# Fitting a helical minibinder to ribosomal protein uS17

The surface this binder covers is a stretch of strands with neighbouring loops, where aromatic side chains sit among lysines and arginines. It belongs to bacterial uS17, a protein of the small ribosomal subunit.

Target sequence: MAKTLTGIVTSDVADKTITVTVTSRETHPIYGKQYTVNRKYAAHDEANMAKIGDKVTISECRPISKRKTFTLDAIVEKSRGSIELKDEVLAVEA

Starting 70-residue binder: SPYLMDAAYRLIGMLRAYLEDVDSPRLRRRLRRIVRRFEAADDDPDVSDRVLRRIRREAMRLFDEVIAAQ

Folding the sequences together gives this model.
Amino acid sequence: MAKTLTGIVTSDVADKTITVTVTSRETHPIYGKQYTVNRKYAAHDEANMAKIGDKVTISECRPISKRKTFTLDAIVEKSRGSIELKDEVLAVEA
Amino acid sequence: SPYLMDAAYRLIGMLRAYLEDVDSPRLRRRLRRIVRRFEAADDDPDVSDRVLRRIRREAMRLFDEVIAAQ
């Protein structure tokens, strides 16, 4: 029962830890206007593969620490100007 | 608490959206103060629920004023 989220890496300063901002749109149940929610999640990145600006998927796991309850699942899209990543072949070229 | 953090994220999103239609520097200044407090609380792993409940209460009061100003 693993929750999977997609977002943009907004911090990669800490070793093996990224901050992922997940953007969603919600509608007020009474007043009806749509609004944007930008929620931050801390995720484990064992190989330090994700960089600020990357689009990633993260999956819920047992808490690694107080704040870190997600782990990096995949890099969907690298930020502009960085190393271009190919699907599942990444581990071979490390 | 994750529940209180979720509520705060939603209230800030709602405030930003609804303030777009309201020409009030005073209400925008109040939102900036609330956001500053929330960002500090979000960065603190030891933040208490008392602090988060206070931020939520202030954001809810501001939201009522924003709705009334529309």
């Amino acid at each position: 029962m693993a929750k999977t989220l997609t977002g943009i890496v907004t911090s990669d300063v800490a070793d093996k830890t990224i901050t992922v901002t997940v953007t969603s749109r919600e509608t007020h149940p009474i007043y009806g206007k749509q609004y944007t929610v930008n929620r931050k999640y801390a995720a484990h990145d064992e190989a330090n593969m994700a960089k600020i600006g990357d689009k990633v998927t993260i999956s819920e796991c047992r808490p690694i620490s107080k704040r870190k309850t997600f782990t990096l699942d995949a890099i969907v899209e690298k930020s502009r100007g960085s190393i271009e990543l190919k699907d599942e072949v990444l581990a071979v070229e490390a | 608490s994750p529940y209180l953090m979720d509520a705060a994220y939603r209230l800030i999103g709602m405030l930003r959206a609804y303030l777009e239609d309201v020409d009030s520097p005073r209400l925008r200044r109040r939102l900036r103060r609330i956001v500053r407090r929330f960002e500090a609380a979000d960065d603190d792993p030891d933040v208490s629920d008392r602090v988060l409940r206070r931020i939520r209460r202030e954001a809810m009061r501001l939201f009522d004023e924003v709705i009334a100003a529309q």

The binder's first helix makes most of the contacts, including salt bridges to target Glu26, Lys33 and Arg39. Its second helix and the following loop reach target Lys66 and Arg67, while its third helix rests against target His28 and Tyr31.

Every structure and outcome here comes from computation, with nothing measured. Each variant is made from, and compared with, the best design so far, called the template. All substitutions are in the binder.

## Gly13 to Val

Problem: What happens when Gly13, in the first helix, becomes valine?

Solution: The variant ranks lower. Gly13 only grazes target Tyr35 and Thr36, and with valine no reliable binding arrangement emerges. The helix may lie too close to the strand for a branched side chain.

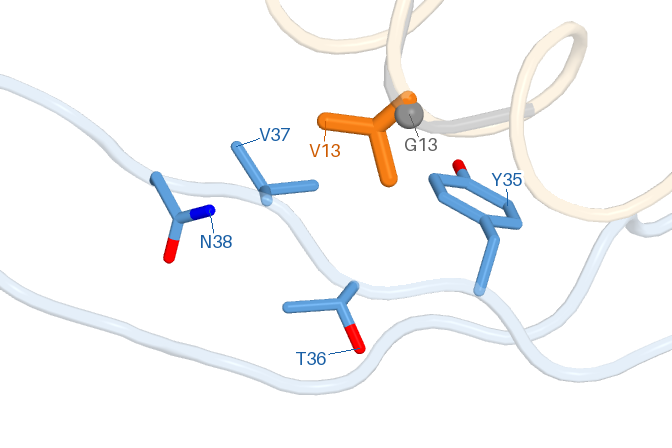
Gly13 to Val, overlaid on the template's pose, with the old residue gray, the new one orange and target Tyr35 through Asn38 blue. The close-ups each come from a single predicted structure, whose polar contacts are dashed; only those that persist from model to model count as bonds in the text.

## Asp42 to Glu

Problem: Does lengthening this acid in the second helix matter?

Solution: Predicted binding is much stronger, and the variant becomes the template. Both acids make a backbone hydrogen bond with target Arg67, while binder Pro45 loses one with target Lys66. These contacts do not explain the gain.

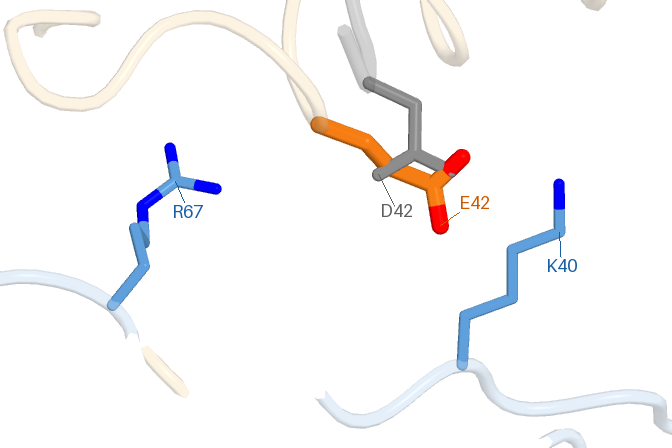
Asp42 to Glu, with target Lys40 and Arg67.

## Tyr9 to Lys

Problem: How does lysine compare with Tyr9 in the first helix?

Solution: This variant is expected to be a far weaker binder. Tyr9 lies against target Asn38 and Arg39 and hydrogen-bonds to the Lys40 backbone. With lysine, the binder cannot be placed confidently, perhaps because a positive charge replaces a ring beside basic residues.

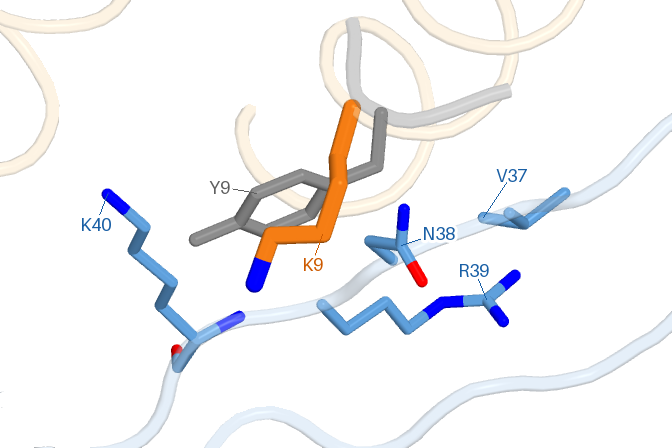
Tyr9 to Lys, overlaid on the template's pose, with target Val37 through Lys40.

## Ala17 to Pro and Phe63 to Val

Problem: What follows from changing the first and third helices together?

Solution: The modelled interface deteriorates sharply. Proline loses alanine's contacts with target Lys33 and Tyr35, and valine scarcely reaches target His28 and Tyr31, where Phe63 packed. Binder Tyr18 loses its packing and Asp21 its salt bridge, although Glu42 gains contact with target Lys40. Helix distortion and the missing ring could each contribute.

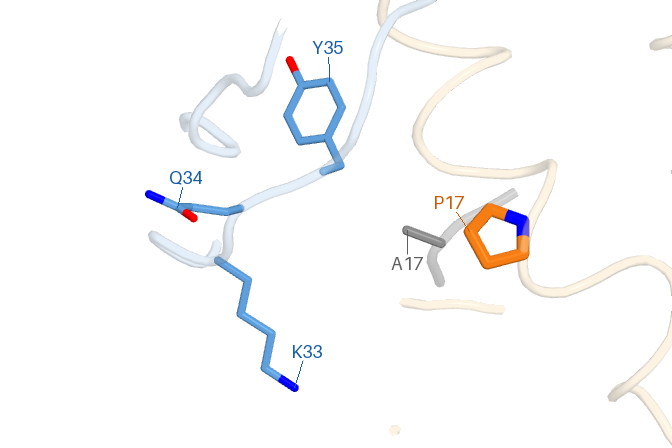
Ala17 to Pro, with target Lys33, Gln34 and Tyr35.

## Asp21 to Glu and Glu39 to Leu

Problem: What about a longer acid in the first helix and a leucine in the second?

Solution: The pair ranks far lower. Asp21 forms a salt bridge with target Lys33, and binder Glu39 brushes target Lys40, but the variant has no dependable placement. Either altered bridge geometry or lost negative charge might be responsible.

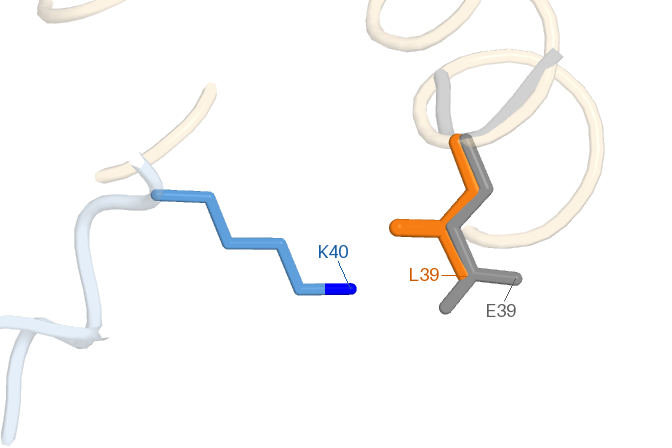
Glu39 to Leu, overlaid on the template's pose, with target Lys40.

## Val47 to Asp

Problem: What does another acid in the binder's loop do?

Solution: Predicted binding is about the same, so the template stays. Neither residue keeps a lasting contact with the target.

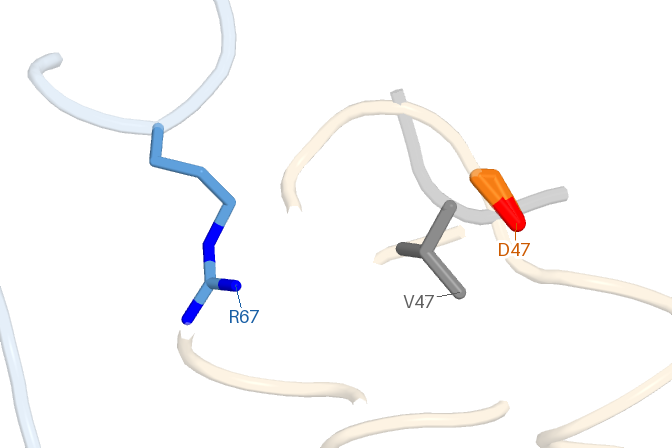
Val47 to Asp, with target Arg67.

## Met14 to Tyr

Problem: How does a ring fare at this first-helix position?

Solution: It is predicted to destabilize the complex greatly. Both residues pack against target His28 and Tyr35, but distant binder Asp46 loses its salt bridge to target Lys66. Possibly the rigid ring shifts the binder where flexible methionine fits.

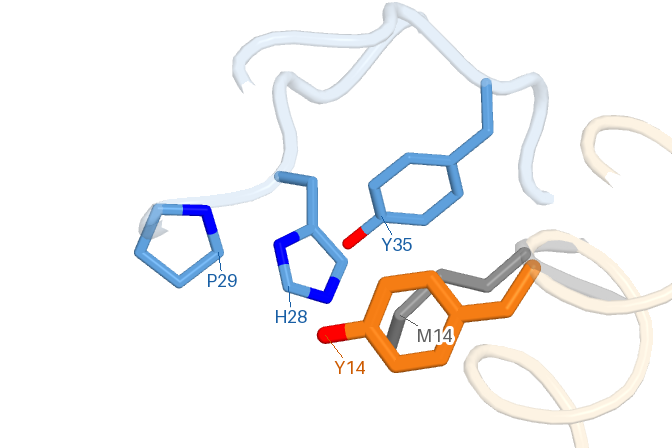
Met14 to Tyr, with target His28, Pro29 and Tyr35.

## Ala41 to Ser

Problem: Does adding a hydroxyl to the second helix matter?

Solution: The ranking hardly moves, and alanine stays. Alanine has no consistent target contact, and serine merely skims target Arg67.

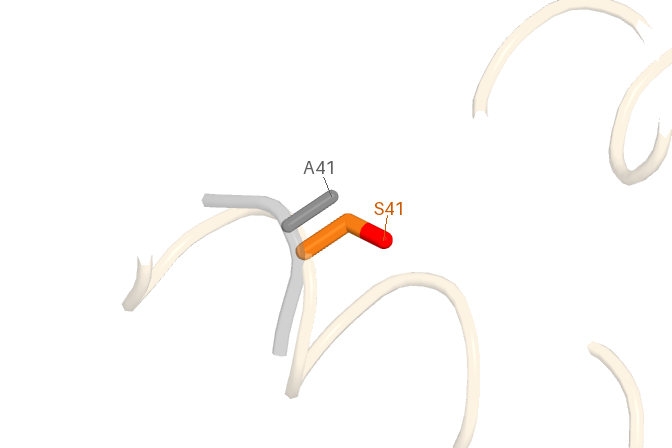
Ala41 to Ser, with no target residue close enough to draw.

## Ala17 to Ile

Problem: What happens with a larger hydrophobic residue at position 17?

Solution: Predicted binding is much weaker. Alanine sits against target Tyr35 and makes a backbone hydrogen bond with target Lys33. Isoleucine leaves the binder's placement uncertain, suggesting that space here is limited.

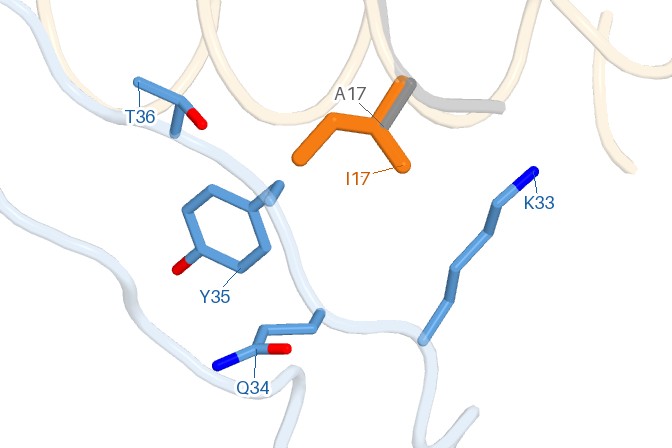
Ala17 to Ile, overlaid on the template's pose, with target Lys33 through Thr36.

## Ala17 to Thr and Tyr18 to Phe

Problem: What if one first-helix residue gains a hydroxyl while its neighbour loses one?

Solution: The modelled interface improves, and both substitutions enter the template. Thr17 packs against target Lys33 and Tyr35, without alanine's backbone hydrogen bond. Phe18 gives up tyrosine's hydrogen bond to the target Lys33 backbone, keeps its packing with Tyr31 and Lys33, and adds His28. Broader packing may outweigh the lost bonds, though neither substitution can be credited alone.

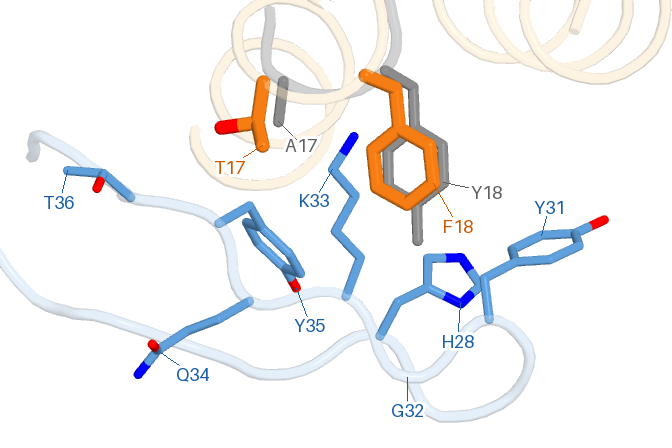
Ala17 to Thr and Tyr18 to Phe, with target His28 and Tyr31 through Thr36.

## Ala40 to Glu

Problem: How does an extra acid in the second helix fare?

Solution: The variant ranks about level with the template and is not kept. Neither alanine nor glutamate steadily engages the target.

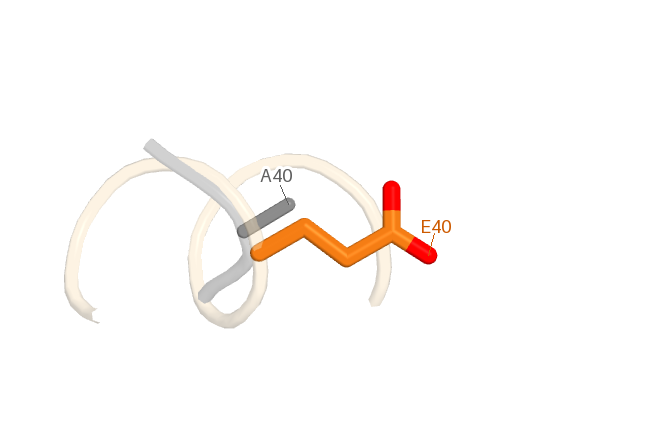
Ala40 to Glu, with no target residue close enough to draw.

## Ala40 to Glu and Pro45 to Glu

Problem: What if a glutamate in the loop joins that acid?

Solution: Predicted binding is essentially unchanged, and neither is adopted. Binder position 40 still lacks a partner, while position 45 trades a backbone hydrogen bond with target Lys66, present again in this template, for packing against target Arg67.

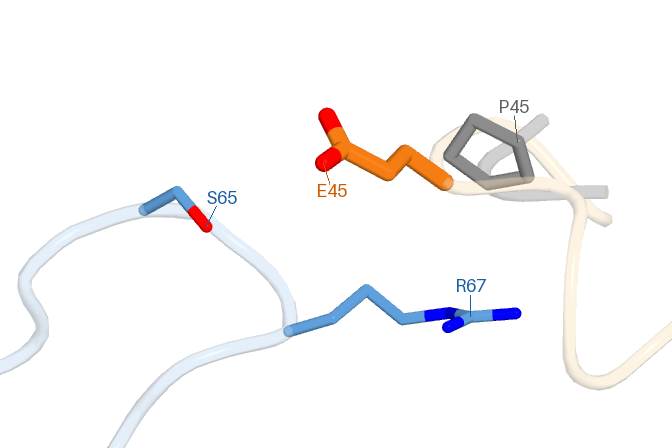
Pro45 to Glu, with target Ser65 and Arg67.

## Gly13 to Gln and Pro45 to Glu

Problem: How does the loop glutamate combine with glutamine in the first helix?

Solution: The variant is expected to be a much weaker binder. In the template, Gly13 lightly touches target Tyr35 and Thr36, and Pro45 bonds to target Lys66. The variant finds no convincing fit. Crowding by glutamine is the likelier cause, since the previous variant tolerates Glu45.

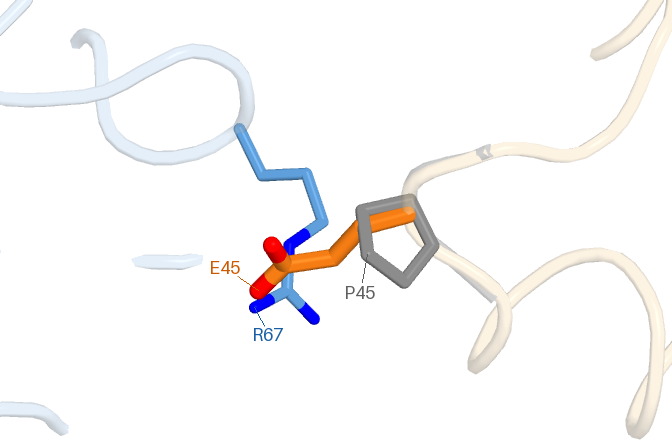
Pro45 to Glu, overlaid on the template's pose, with target Arg67.

## Tyr9 to Arg

Problem: What does arginine do in place of Tyr9?

Solution: It ranks far lower. Tyrosine rests on target Arg39 and hydrogen-bonds to the Lys40 backbone. Arginine packs along target Val37 through Arg39 and bonds to the Asn38 backbone instead, but brings its positive charge near Arg39. Binder Phe63 also loses contact with target His28. Repulsion would fit the lysine result too.

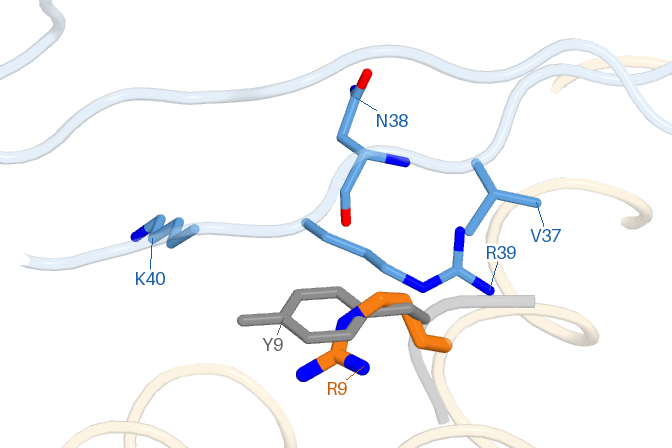
Tyr9 to Arg, with target Val37 through Lys40.

## Arg10 to Tyr and Gly13 to Ser

Problem: What comes of placing two hydroxyl-bearing residues in the first helix?

Solution: Together they are predicted to destabilize the complex severely. Tyr10 replaces arginine's salt bridge to target Glu26 with a hydrogen bond and adds packing against target Tyr35. Where glycine made only slight contact, Ser13 bonds to the target Thr36 backbone and meets Val37. Lost charge pairing or crowding at position 13 may outweigh these additions.

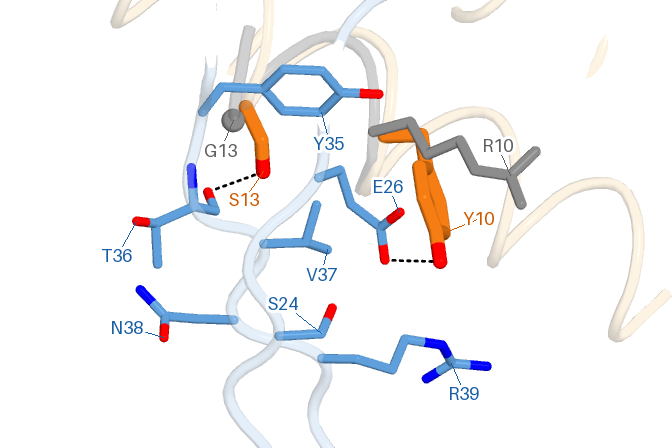
Arg10 to Tyr and Gly13 to Ser, with target Glu26 and Tyr35 through Arg39.

## Pro45 to Glu

Problem: What does the loop glutamate do alone?

Solution: The modelled interface is about as good as before, so proline stays. Glutamate keeps the backbone hydrogen bond with target Lys66 and adds packing against target Arg67, without forming a salt bridge.

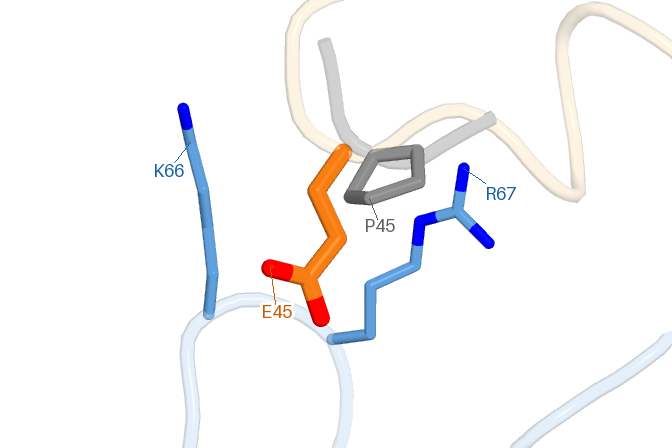
Pro45 to Glu, with target Lys66 and Arg67.

## The final design

The best design carries Asp42 to Glu, Ala17 to Thr and Tyr18 to Phe. It ranks far higher than the start, and its interface is predicted with confidence.

Final sequence: SPYLMDAAYRLIGMLRTFLEDVDSPRLRRRLRRIVRRFEAAEDDPDVSDRVLRRIRREAMRLFDEVIAAQ

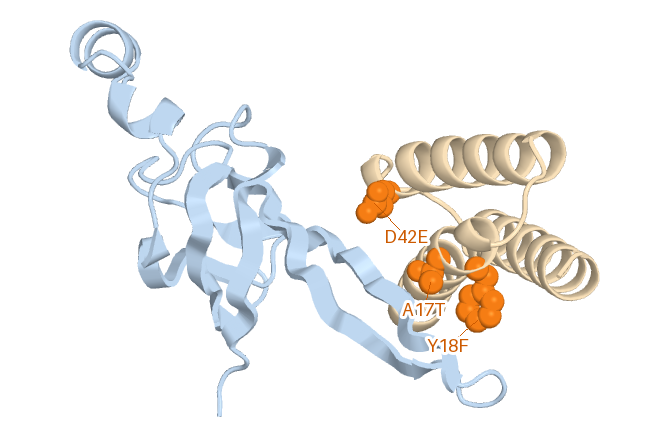
The final complex, with the target pale blue, the binder pale orange and side chains that differ from the start as orange spheres.

## What this target wants

The predictions favor a first helix that carries the interface and pairs its charges: binder Asp6, Arg10 and Asp21 with target Arg39, Glu26 and Lys33, respectively. They favor tyrosine at binder position 9, and disfavor lysine or arginine there, beside target Arg39.

Over target His28, Tyr31 and Tyr35, the preferred cover is flexible Met14 and the Thr17 and Phe18 pair, supported by Phe63 and Ile67 from the third helix. Space appears tight. Every variant replacing binder Gly13 ranks lower, as do those with tyrosine at 14 or with isoleucine or proline at 17, though some carry a second substitution.

In the second helix, the predictions strongly favor glutamate over aspartate at 42, even though it holds no steady contact in the final model. Extra acids at binder positions 40, 45 and 47 bring no clear predicted gain, so negative charge alone seems insufficient on this basic surface.